# A nanobody loop on the strand and helices of PqqD

The surface this nanobody covers is an exposed β-strand and the helices beside it, where hydrophobic side chains lie among acidic ones. It belongs to coenzyme PQQ synthesis protein D (PqqD) from Bacillaceae. All structures and binding effects described here come from computation, and none has been measured.

Target sequence: METYIRQADLEAIEMEGSWVILNPNDYTVTKLNALGSVCWELLTKEQSVQSLTEQIQKDFEVSSEIVQNDITQFLGELMDAGLITK

Starting nanobody: QVQLQESGGGLVQPGGSLRLSCTASESTEAIYSVGWYRQISGKERELVARIYNSSFIADYSDSVKGRFTITRDNTKNTVYLQMNSLKRGDTAVYYCNAVKKPKYYDVDIWGQGTQVTVSS

Residues are numbered sequentially along each chain, without an antibody numbering scheme. The nanobody's third hypervariable loop, CDR3, and the framework just after it pair with the target strand, Tyr27 to Leu32. Each design changes one nanobody residue in the parent sequence, the best design so far.

## CDR3 along the target surface

What does K103L, in the middle of CDR3, do? Result: it ranks far worse, with no reliable binding pose. The binder's Lys103 forms a salt bridge with target Asp70 and a backbone hydrogen bond to target Asn33. Leucine has no charge to offer the acid, which probably explains the loss.

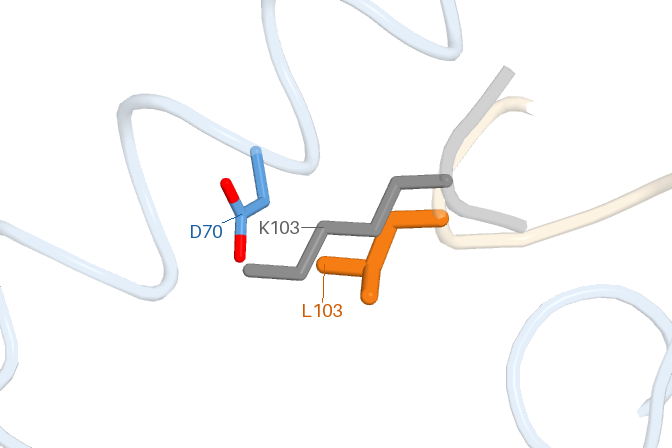
K103L near Asp70, with the old side chain gray, the new one orange and the target blue. These views use one predicted model apiece and draw its polar contacts as dashes; the text counts only contacts that most of the models share.

What about D108G, further along the loop? Result: the design ranks worse, and its placement is uncertain. Binder Asp108 pairs backbone to backbone with target Val29. Glycine could make that bond too, but its flexibility may loosen the strand.

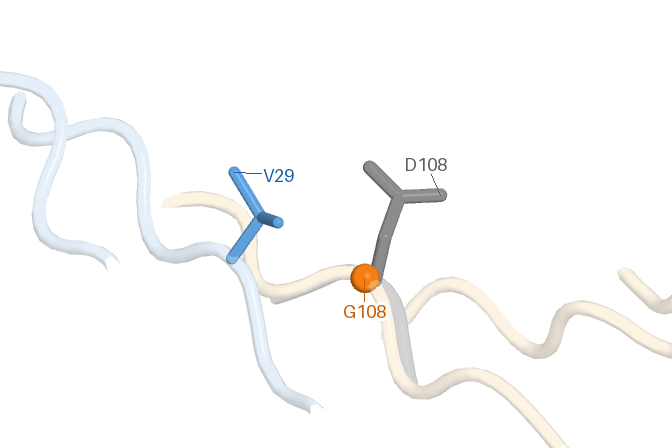
D108G beside target Val29.

How does V107I, one carbon larger, fare? Result: far worse, without a dependable pose. Binder Val107 rests against target Thr28, and there may be little room for more.

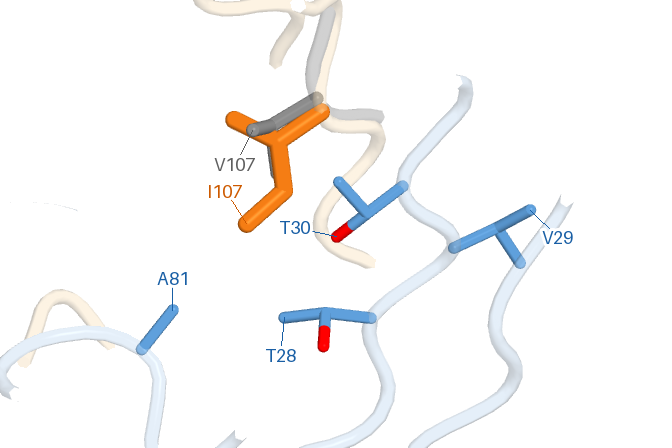
V107I with target Thr28, Val29, Thr30 and Ala81.

What follows from P102Y, earlier in CDR3? Result: it ranks better and becomes the parent sequence. Proline only grazes target Glu77, whereas the tyrosine ring lies against it. Binder Asp108 also gains a salt bridge to target Lys31, so the benefit may be partly indirect.

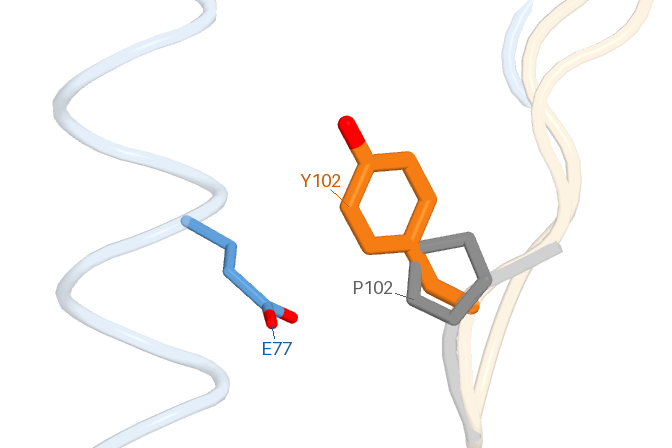
P102Y beside target Glu77.

## Between the helices and the strand

What happens with Y104D? Result: the design ranks far worse and has no trustworthy pose. Binder Tyr104 packs against target Asn33, Leu35, Asp70 and Phe74, hydrogen-bonds to Asp70 and pairs with the backbone of Asn33. Aspartate removes the ring and would bring a negative charge close to Asp70, both likely penalties.

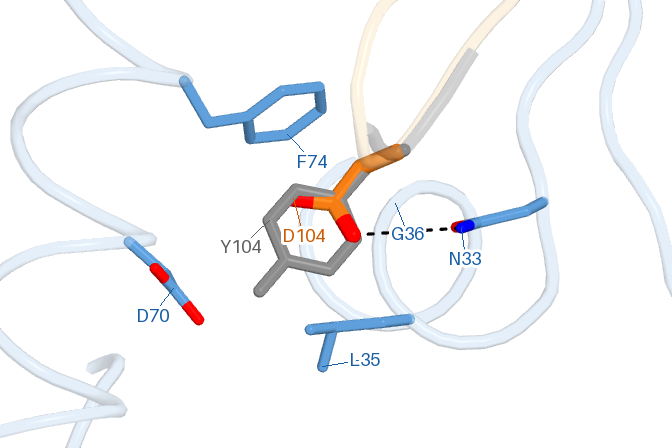
Y104D among target Asn33, Leu35, Asp70 and Phe74.

And V107P, on the paired stretch? Result: this ranks far worse, with no convincing pose. Binder position 107 sits between residues that bond to the backbones of target Lys31 and Val29. Proline's constrained backbone probably distorts that pairing, besides altering the contact with Thr28.

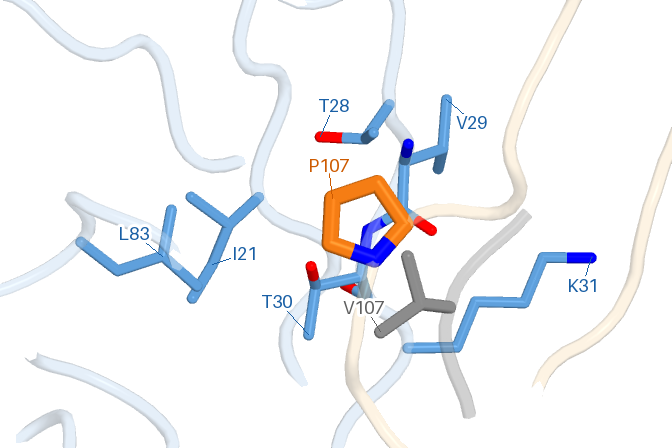
V107P laid onto the parent's pose, near target Thr28 to Lys31.

How does K103L fare now that the binder carries Tyr102? Result: again far worse, and again the pose is unresolved. The neighbouring tyrosine does not appear to compensate for losing the charge that faces target Asp70.

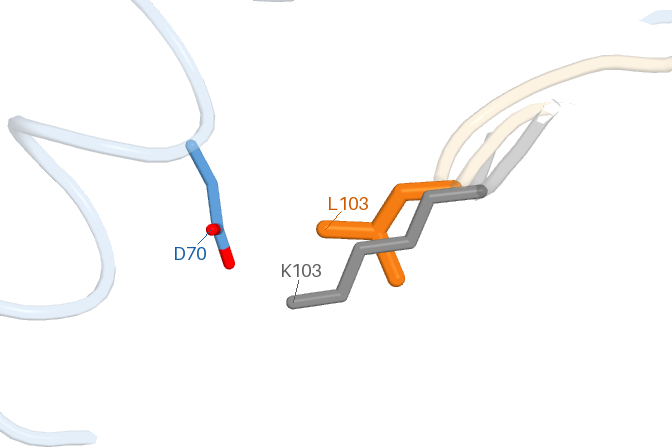
K103L beside target Asp70.

What does a larger ring do in Y102W? Result: the design ranks far worse, with no reliable placement. Binder Tyr102 lies against target Glu77. Tryptophan may be too bulky there, or tyrosine's hydroxyl may suit the polar surroundings, but the contacts do not settle which.

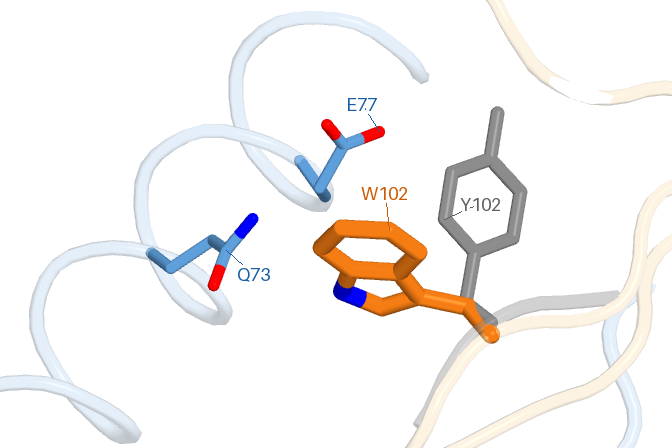
Y102W near target Gln73 and Glu77.

What about I109P, at the end of CDR3? Result: it ranks far worse and yields no dependable pose. Binder Ile109 packs against target Thr28, between Asp108 and Trp110, which pair with the target backbone. As at position 107, proline plausibly disrupts the extended strand.

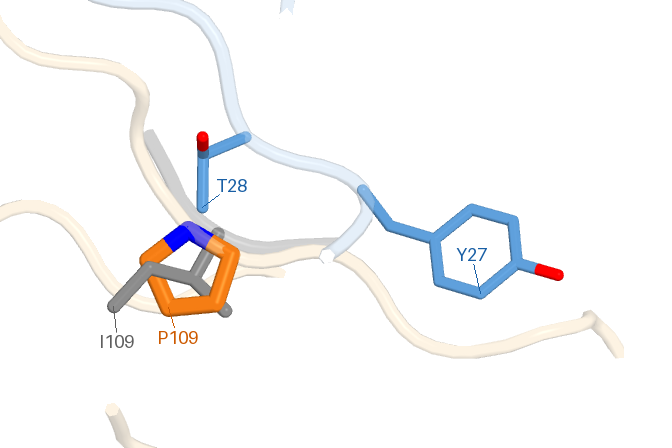
I109P laid onto the parent's pose, beside target Tyr27 and Thr28.

What does removing a hydroxyl with Y104F do? Result: the ranking is about the same, and the parent sequence stays. Phenylalanine loses the hydrogen bond to target Asp70 and the packing on Asn33, but keeps the backbone bond and adds contacts with target Gly36 and Ile71. The new packing may offset what is lost.

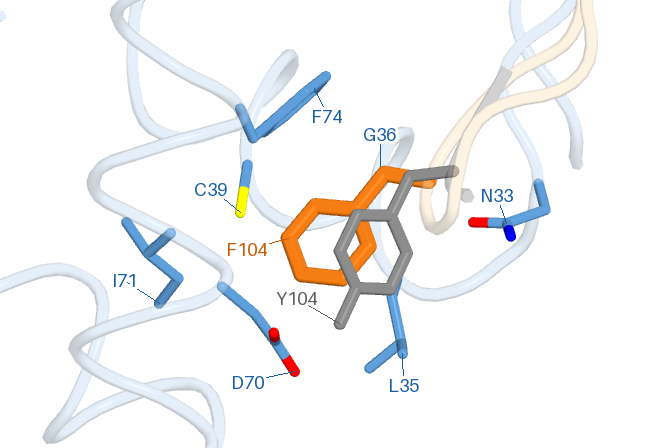
Y104F among target Asn33, Leu35, Gly36, Asp70, Ile71 and Phe74.

How does D106T compare? Result: it ranks roughly level and is not carried forward. Threonine keeps aspartate's backbone pairing with target Lys31, which suggests that the binder needs no negative charge here.

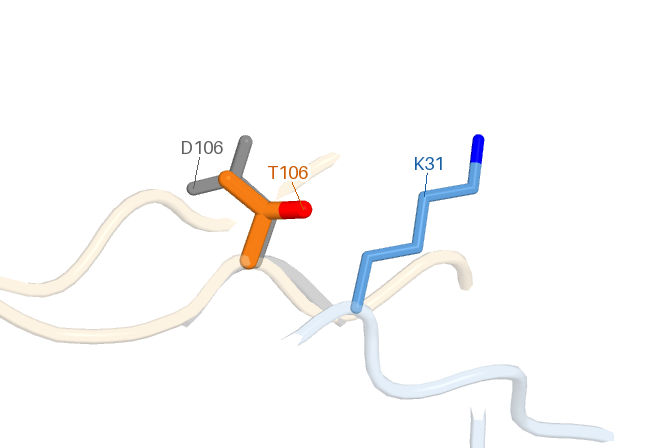
D106T beside target Lys31.

What does V107I do with Tyr102 in place? Result: it ranks worse, though by less than before. This time there is a credible pose, in which isoleucine touches target Thr28 just as valine does. The contacts do not explain the drop, although crowding remains possible.

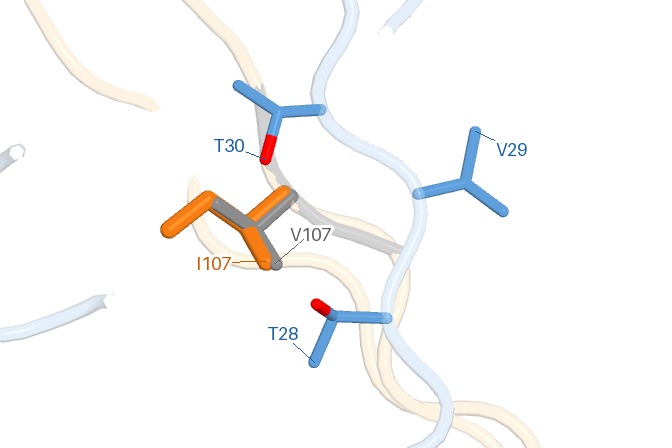
V107I with target Thr28, Val29 and Thr30.

What comes of Y104H? Result: the design ranks better, and His104 joins the parent sequence. Histidine keeps tyrosine's packing partners and its bonds to the target, and adds a further hydrogen bond to Asn33. A compact polar ring seems to suit a site with both hydrophobic and polar walls. Elsewhere, binder Gln1 meets target Asp26, while binder Tyr105 reaches target Leu78 and loses its hydrogen bond to Glu77.

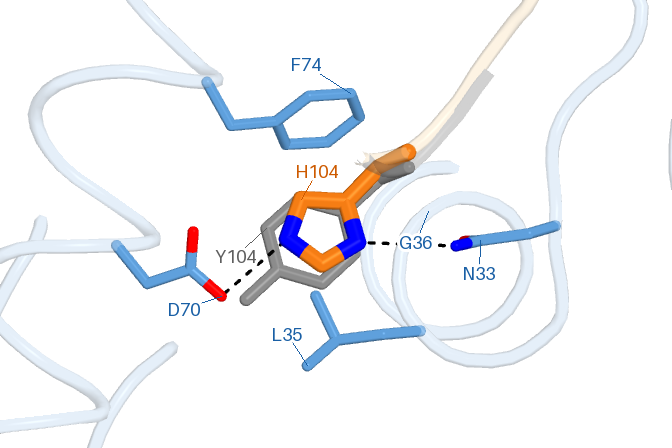
Y104H among target Asn33, Leu35, Asp70 and Phe74.

And H104R at the same position? Result: it ranks far worse, with no settled pose. Arginine could in principle pair with target Asp70, but its long charged chain probably cannot replace a ring against Leu35 and Phe74. Binder Lys103 also already supplies a positive charge there.

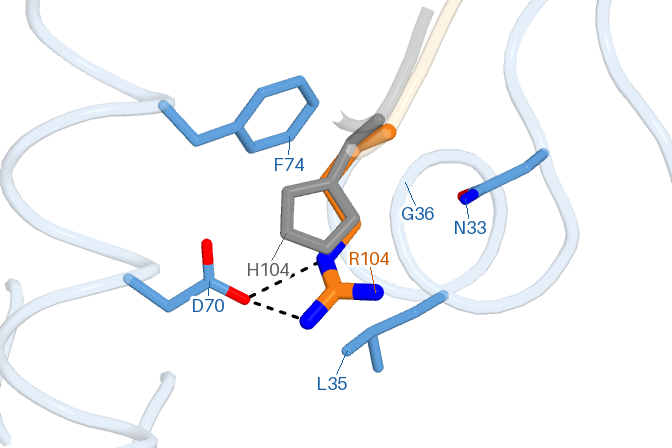
H104R among target Asn33, Leu35, Asp70 and Phe74.

## The hydrophobic patch and the strand beside it

What does Y105M do? Result: it ranks better and is carried forward. Methionine touches the same target residues as tyrosine: Thr30, Leu32, Phe74, Glu77 and Leu78. Its flexible, nonpolar chain may fit this largely hydrophobic patch more closely, and the tyrosine had already lost its hydrogen bond. Binder Val107 now also reaches target Thr30.

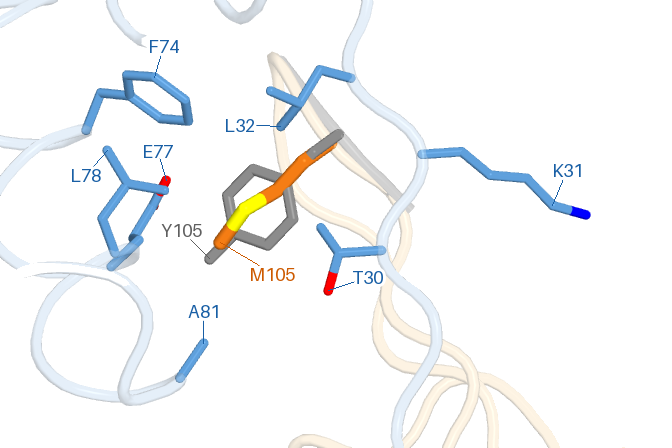
Y105M among target Thr30, Leu32, Phe74, Glu77 and Leu78.

How does the smaller, polar side chain of V107S fare? Result: the design ranks worse. Serine trades valine's packing on target Thr28 and Thr30 for a hydrogen bond to Thr30. The loop's other contacts shift too: binder Lys103 gives up its bond to Asn33 and its packing on Asp70 for contacts with target Gln73 and Glu77, and binder His104 leaves Leu35. Valine's packing may help hold the loop in place.

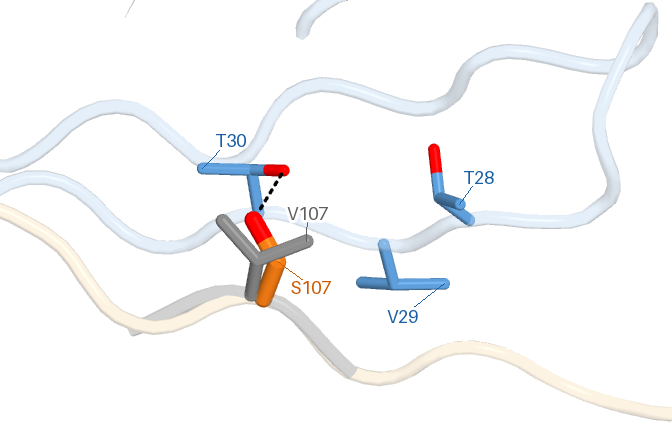
V107S with target Thr28, Val29 and Thr30.

What happens with D106G? Result: it ranks far worse, with no reliable pose. Binder Asp106 pairs with target Lys31 through its backbone. Since threonine serves about as well, the likely cause is glycine's flexibility rather than the lost charge.

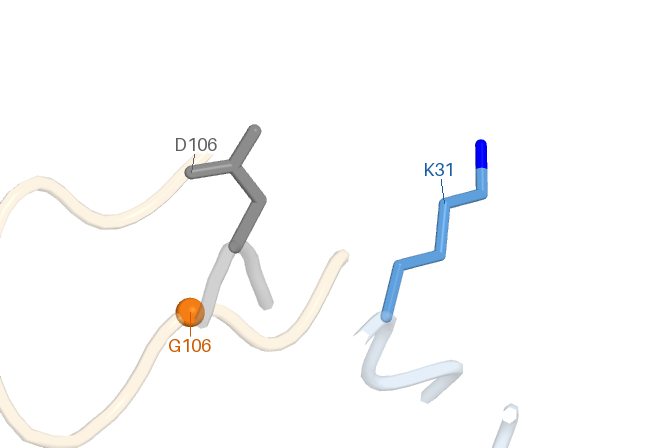
D106G laid onto the parent's pose, beside target Lys31.

## The complete interface

The best design carries P102Y/Y104H/Y105M. It ranks far better than the starting nanobody, and its interface is predicted with confidence.

Final nanobody: QVQLQESGGGLVQPGGSLRLSCTASESTEAIYSVGWYRQISGKERELVARIYNSSFIADYSDSVKGRFTITRDNTKNTVYLQMNSLKRGDTAVYYCNAVKKYKHMDVDIWGQGTQVTVSS

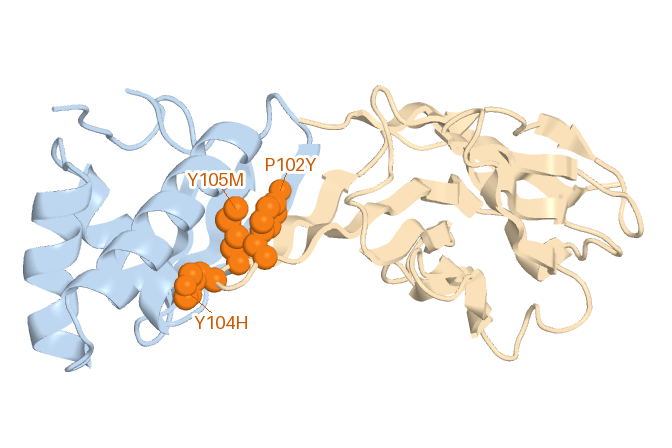
The final complex, with the target pale blue, the binder pale orange and the changed side chains as orange spheres.

So what does this target want from a binder? Against the helices, the predictions favor tyrosine at binder position 102, lying on target Glu77, and lysine at 103, paired with Asp70. Position 104 does best with a ring, especially histidine, which bonds to Asn33 and Asp70 while packing on Leu35 and Phe74. At 105, flexible, nonpolar methionine is preferred to tyrosine against Leu32, Phe74 and Leu78.

Along the strand, the predictions favor unbroken backbone pairing of binder positions 106, 108 and 110 with target Lys31, Val29 and Tyr27. Aspartate or threonine serves at 106, while compact, branched Val107 and Ile109 cover target Thr28.

They disfavor glycine at 106 or 108, proline at 107 or 109, and isoleucine or serine in place of Val107. They also weigh against tryptophan at 102, leucine in place of the charge at 103, and aspartate or arginine in place of the ring at 104.